Mutating a nanobody against a Gracilibacillus thioredoxin

The target, thiol reductase thioredoxin from Gracilibacillus: MKLMLLKTKACPKCEVVYRFLSQMDVPFQVIDLVDQQEMAESYKVMSVPTTILLDNLNRELNRCIGVNPMELEEMVHIMKKGEESHV

The starting nanobody: EVQLVESGGGLVQPGGSLRLSCAASGFTISSYTMAWFRQAPGKEREGVSGINTGSGTTYYADSVKGRFTISSDNAKNTVYLQMNSLRPEDTAVYYCARGKNNILAYGIEELYPYWGKGTLVTVSS

Predicted structure:
């Protein structure tokens, strides 16, 4: 599974989500939509921050819009359970 | 020189309608994504609606879907926002914005390098 944070540079809420995910001890990708604008169109990202959980086939499993610690924790939990299930 | 000039704002009663216009100069709107944003007093600016003026593809914020309609007249180089069933919470300064290219940028402000000065819409109960 892959966790992506879609953000921009001048975005205080994006920094809050970045710091939150950094403390959760999971790998995640950071996508700056100024640099990769097509990602906004491809995933229909209406606003930042948006956090997306993808499966191994790059299919969207879940997303969190904005700052929502409960939803972010749930996404991390799903990611950690998915890795344990392959044992 | 890129310029965006909004017009059509004013005072309207709840349930009323207004049509905003954004007259563009210094570029051809058909080559760019265009959008409307709004900012109510004491709130963050938010995306309202956008259009790829070449393809006609549009988006709307959930709060305005079904009530607002974005359109363009490429011959007049102008974008419109038809606002129907207006509510007091629609009170804001409305801004026209142009994207970097013709890719939809939704309500992500940093993807819009050019902005008008805004036009005030007041919906008074």
């Amino acid at each position: 599974m892959k966790l992506m944070l879609l953000k921009t540079k001048a975005c205080p809420k994006c920094e809050v989500v970045y710091r939150f995910l950094s403390q959760m001890d999971v790998p995640f990708q950071v996508i700056d939509l100024v640099d990769q604008q097509e990602m906004a169109e491809s995933y229909k990202v209406m606003s930042v921050p948006t956090t997306i959980l993808l499966d191994n086939l790059n299919r969207e499993l879940n997303r969190c819009i904005g700052v929502n610690p409960m939803e972010l924790e749930e996404m991390v939990h799903i990611m950690k359970k998915g890795e344990e299930s392959h044992v | 020189e890129v310029q965006l000039v909004e017009s059509g704002g004013g005072l309207v009663q709840p349930g009323g309608s207004l049509r905003l216009s954004c007259a563009a100069s210094g570029f051809t709107i058909s080559s760019y994504t265009m959008a409307w944003f709004r900012q109510a007093p004491g709130k963050e600016r938010e995306g309202v609606s956008g259009i790829n003026t070449g393809s006609g593809t549009t988006y709307y914020a959930d709060s305005v879907k079904g009530r607002f309609t974005i359109s363009s007249d490429n011959a007049k180089n102008t974008v419109y926002l038809q606002m129907n069933s207006l509510r007091p919470e629609d009170t804001a300064v409305y801004y026209c914005a142009r994207g970097k290219n013709n890719i939809l940028a939704y309500g992500i402000e940093e993807l819009y390098p050019y902005w008008g000065k805004g036009t005030l819409v007041t919906v008074s109960s």

Residues are numbered sequentially along each chain, not by an antibody scheme. The site on the target combines a helix bearing Gln37, Glu38, Ala40 and Glu41 with loop residues Thr8 to Ala10, Leu33, Val34 and Lys44 to Val48. The starting binder reaches it through CDR3, while its framework Glu44 forms a salt bridge to the target's Lys13. Every structure and outcome here is an in silico prediction, with nothing measured.

The first step is Tyr106Gly, in the binder's CDR3, and computed binding goes up. The tyrosine lay against the target's Ala40, Lys44, Val45 and Met46, whereas glycine only grazes Met46. The Glu44 salt bridge and the binder's Ile108 contact with Val45 go, but its Tyr59 and Leu104 now reach Met46. Removing the ring may let the loop settle around that methionine. This becomes the best design so far.

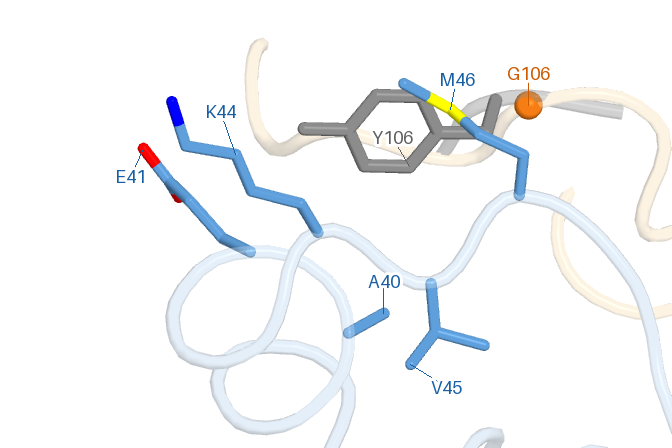
Tyr106Gly beside target Ala40, Glu41 and Lys44 to Met46, with the old side chain gray, the new residue orange and the target blue. Throughout, dashed lines are the polar contacts of just the one model drawn; the text goes by what most predictions agree on, which may be fewer bonds.

Gly106Arg ranks far worse. Glycine's faint touch on Met46 gives way to a complex that cannot be placed with confidence. A long, charged side chain may be hard to accommodate here, but there are no reliable contacts to check.

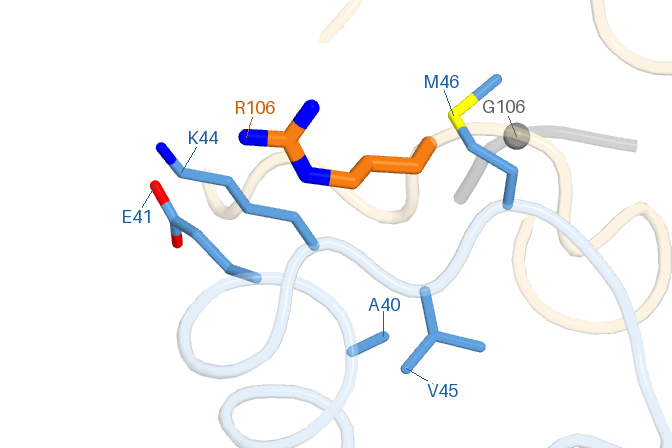
Gly106Arg with target Ala40, Glu41 and Lys44 to Met46.

With Ile108Arg, computed binding drops sharply. The isoleucine rests on the target's Met46, Ser47 and Val48, and the arginine variant has no dependable pose. This largely nonpolar patch is probably a poor place to bury a charge.

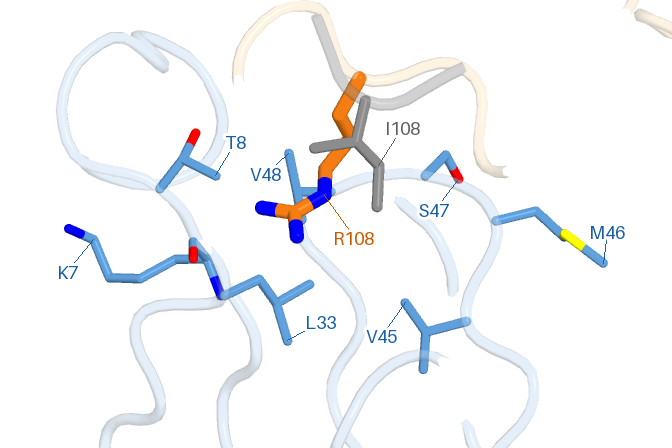
Ile108Arg, laid onto the earlier design's pose, near target Thr8, Leu33 and Val45 to Val48.

Gly106Ile ranks much lower. Isoleucine skims Met46 just as glycine did, while the binder's Leu104 loses Met46 and its Glu110 stops packing against Ala10. The branched side chain seems to disturb the loop without adding anything itself.

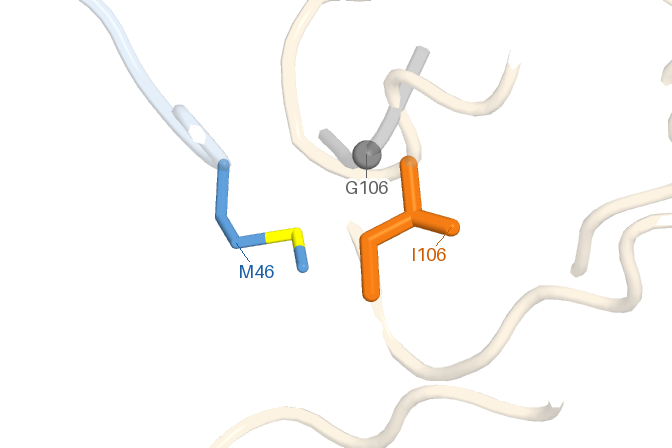
Gly106Ile next to target Met46.

Next comes Gly106Phe, and computed binding falls a long way. In place of glycine's slight contact with Met46 there is no trustworthy docked structure. The ring may bring back the bulk that the first step removed, although the details are unresolved.

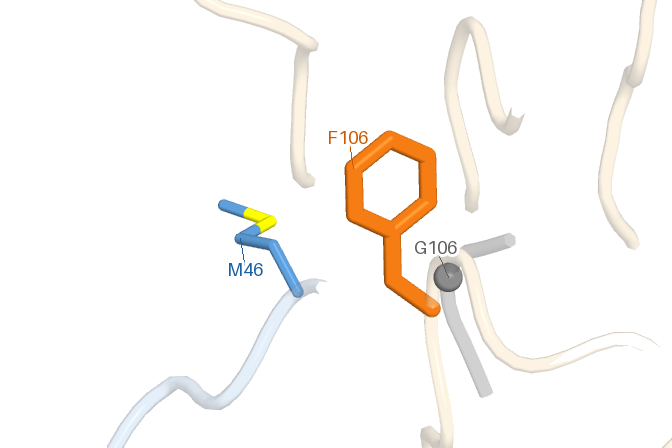
Gly106Phe next to target Met46.

One residue along, Gly107Phe ranks far better. Glycine made a backbone-to-backbone hydrogen bond with the target's Met46, and phenylalanine keeps it while also laying its ring against that residue. Aromatic rings pair well with methionine's flexible, polarizable side chain, which plausibly contributes. Phe107 joins Gly106 in the best design so far.

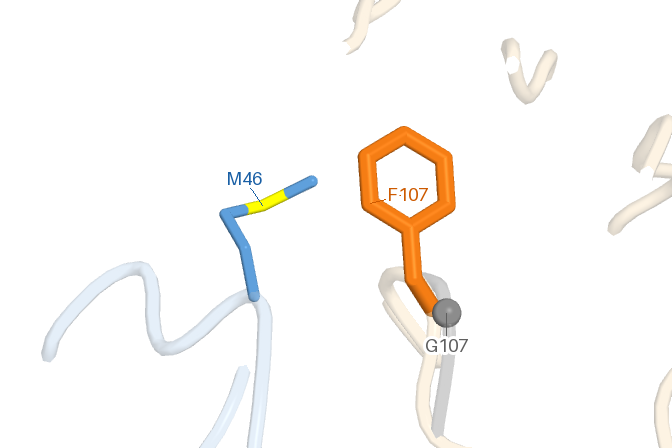
Gly107Phe with target Met46.

On this background, Gly106Leu sends computed binding steeply down. Leucine makes more contact than glycine, meeting the target's Lys44, Val45 and Met46. However, the binder's Tyr59 leaves Met46, Ile103 leaves Glu41, and Leu104 loses its backbone hydrogen bond to Glu41. The local gain apparently comes at the expense of the surrounding fit.

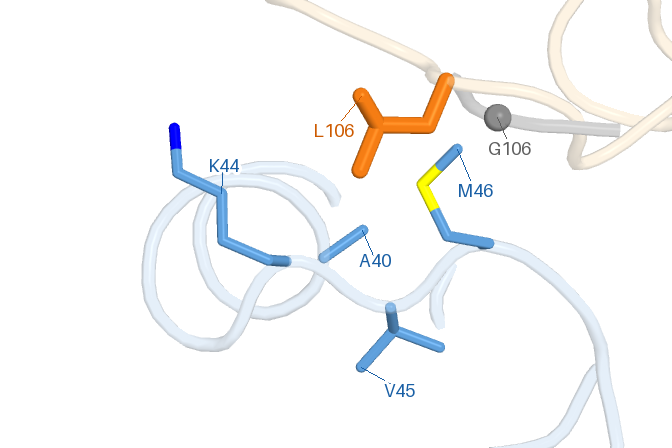
Gly106Leu with target Ala40 and Lys44 to Met46.

Leu111Ala, further along CDR3, ranks far lower. Leucine covers the target's Val34 and Gln37, but alanine hardly reaches Val34, and the binder's Phe107 no longer packs against Met46. A methyl group is probably too small to fill this spot.

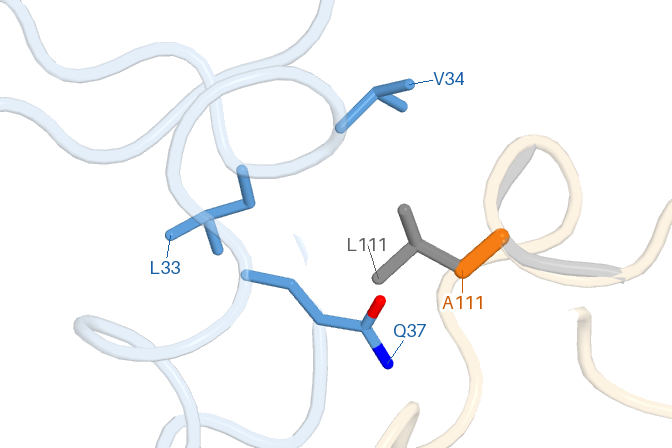
Leu111Ala facing target Leu33, Val34 and Gln37.

Leu104Phe leaves computed binding about where it was. Leucine lies along the target's Glu41, Lys44 and Met46, with backbone hydrogen bonds to Gln37 and Glu41. Phenylalanine keeps that packing and adds Ala40, but gives up the bond to Glu41. The gain and loss may cancel, and leucine stays.

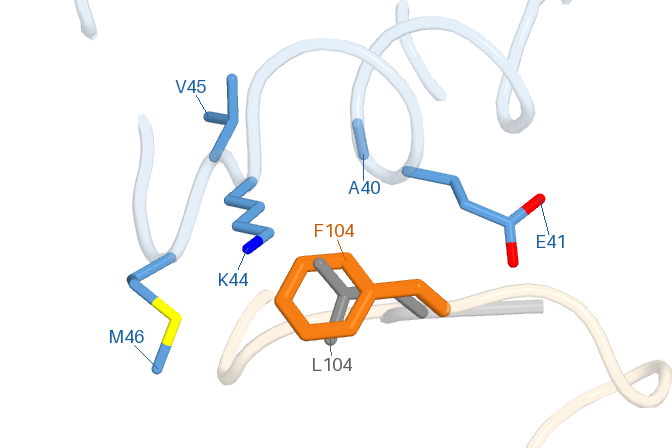
Leu104Phe with target Ala40, Glu41 and Lys44 to Met46.

Ile103Met also ranks about the same. Both residues hydrogen-bond through the backbone to the target's Gln37 and lean on Gln37 and Glu41. Methionine reaches Glu38 too, to no evident benefit, so isoleucine is kept.

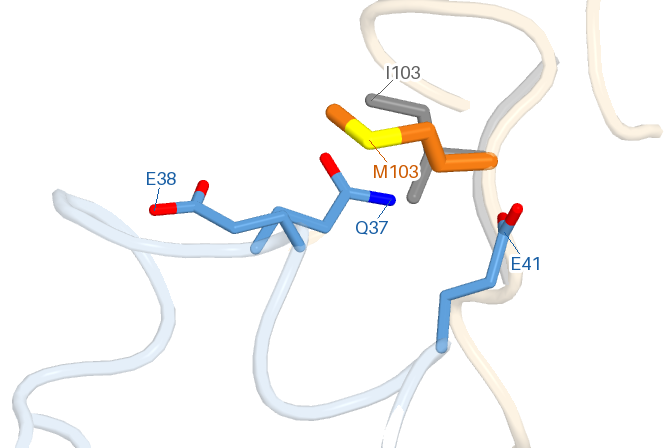
Ile103Met against target Gln37, Glu38 and Glu41.

With Leu111Phe, the design ranks much worse. The ring holds on to the target's Gln37 but trades Val34 for Leu33. Elsewhere, the hydrogen bonds from the binder's Leu104 to Glu41 and from Glu110 to the Ala10 backbone disappear, as does Phe107's packing on Met46. Taken with the alanine, this suggests a space that suits leucine's particular size and shape.

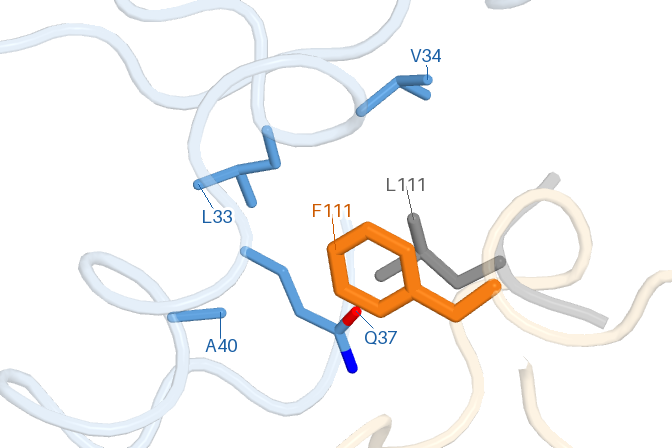
Leu111Phe with target Leu33, Val34, Gln37 and Ala40.

In CDR2, Gly54Arg makes no real difference to computed binding and is not kept. Neither residue has a steady contact with the target. The binder's Phe107 loses its packing on Met46 without a penalty, so that contact alone may not explain the earlier gain from phenylalanine.

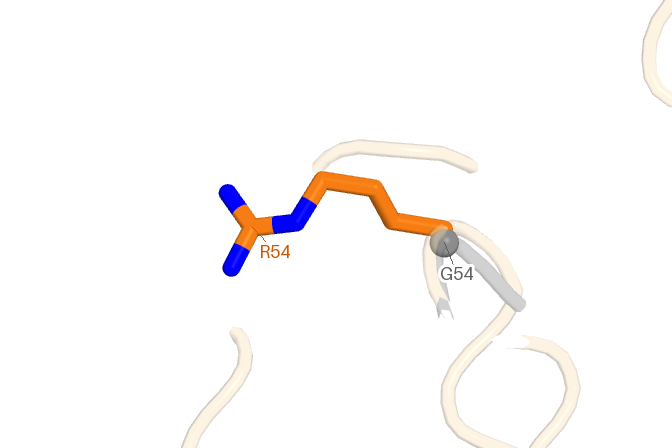
Gly54Arg, with no target residue near enough to draw.

Gly106Asp ranks far worse. Where glycine brushed Met46, aspartate leaves the model without a convincing pose. Acidic, basic, aliphatic and aromatic side chains have now all ranked below glycine here, which points to a need for space or for glycine's backbone freedom.

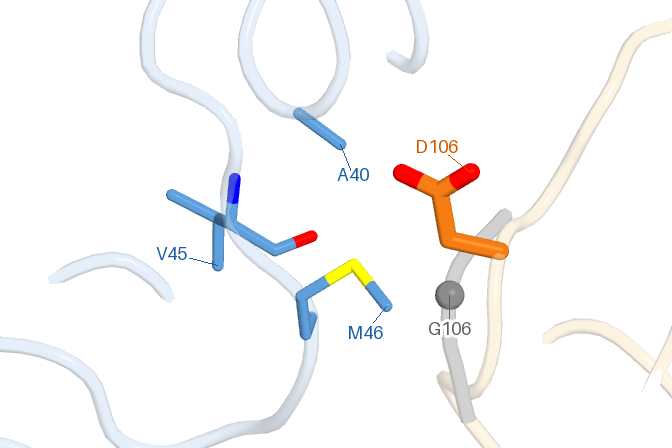
Gly106Asp near target Ala40, Val45 and Met46.

Computed binding holds roughly level with Glu110Asp. The binder's glutamate hydrogen-bonds to the target's Thr8 and the Ala10 backbone, and packs against both residues. The shorter aspartate keeps only the Thr8 interactions, and Phe107 again slips off Met46. The Ala10 contacts therefore look dispensable, though with nothing gained, glutamate remains.

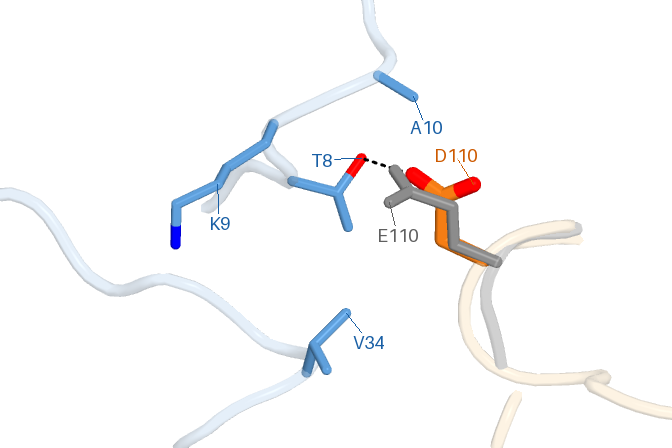
Glu110Asp with target Thr8, Lys9, Ala10 and Val34.

Asn102Ser leaves the ranking essentially unchanged and is not carried forward. Asparagine and serine each make only glancing contact with the target's Glu41, so this CDR3 side chain probably contributes little.

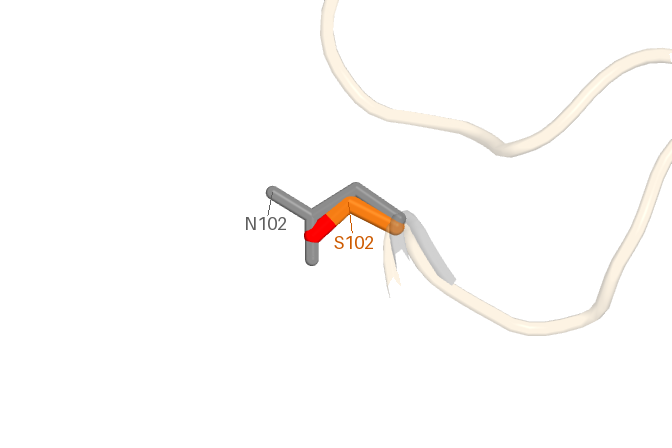
Asn102Ser, with no target residue close enough to be shown.

Leu104Val brings computed binding down. Valine keeps leucine's backbone bond to the target's Gln37 and its packing against Glu41, but loses Lys44, Met46 and the hydrogen bond to Glu41. Phenylalanine lost that same bond without falling behind, so valine's shorter reach is the likelier cause.

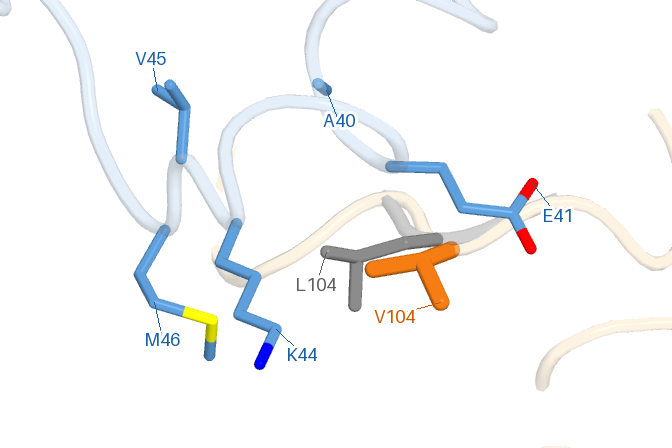
Leu104Val beside target Ala40, Glu41 and Lys44 to Met46.

Ile108Tyr ranks far lower. Isoleucine's seat on the target's Met46, Ser47 and Val48 is replaced by an uncertain docking arrangement. Like arginine, tyrosine is larger and has a polar tip, and either feature could be at fault.

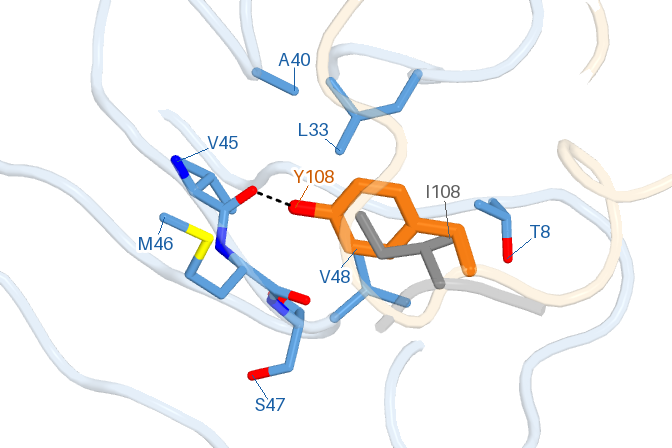
Ile108Tyr with target Thr8, Leu33, Ala40 and Val45 to Val48.

The best design overall carries Tyr106Gly/Gly107Phe. It ranks far better than the start, and its predicted interface is confident.

Its sequence: EVQLVESGGGLVQPGGSLRLSCAASGFTISSYTMAWFRQAPGKEREGVSGINTGSGTTYYADSVKGRFTISSDNAKNTVYLQMNSLRPEDTAVYYCARGKNNILAGFIEELYPYWGKGTLVTVSS

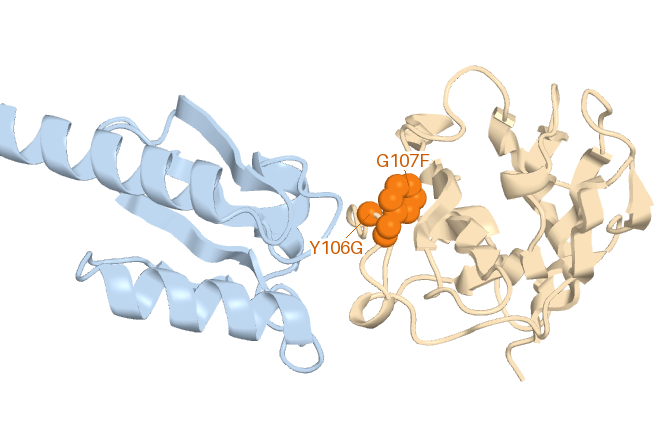
The final complex, with the target pale blue, the binder pale orange and the changed side chains as orange spheres.

The predictions favor a binder that surrounds the target's Met46 with hydrophobic side chains, here Tyr59, Leu104, Phe107 and Ile108, and pairs with its backbone through residue 107. They prefer glycine at binder position 106 and phenylalanine over glycine at 107. Position 104 does best with the reach of leucine or phenylalanine, 108 with a compact aliphatic side chain over Met46 to Val48, and 111 with leucine against Val34 and Gln37.

Around this core, the binder's Asn101 and the backbones of 103 and 104 hydrogen-bond to the target's Gln37, and either acidic residue at 110 can bond to Thr8. Positions 54, 102 and 103 tolerate the replacements tried. The changes to avoid, as far as predicted binding goes, are any of the tested side chains at 106, arginine or tyrosine at 108, valine at 104, and either alanine or phenylalanine at 111.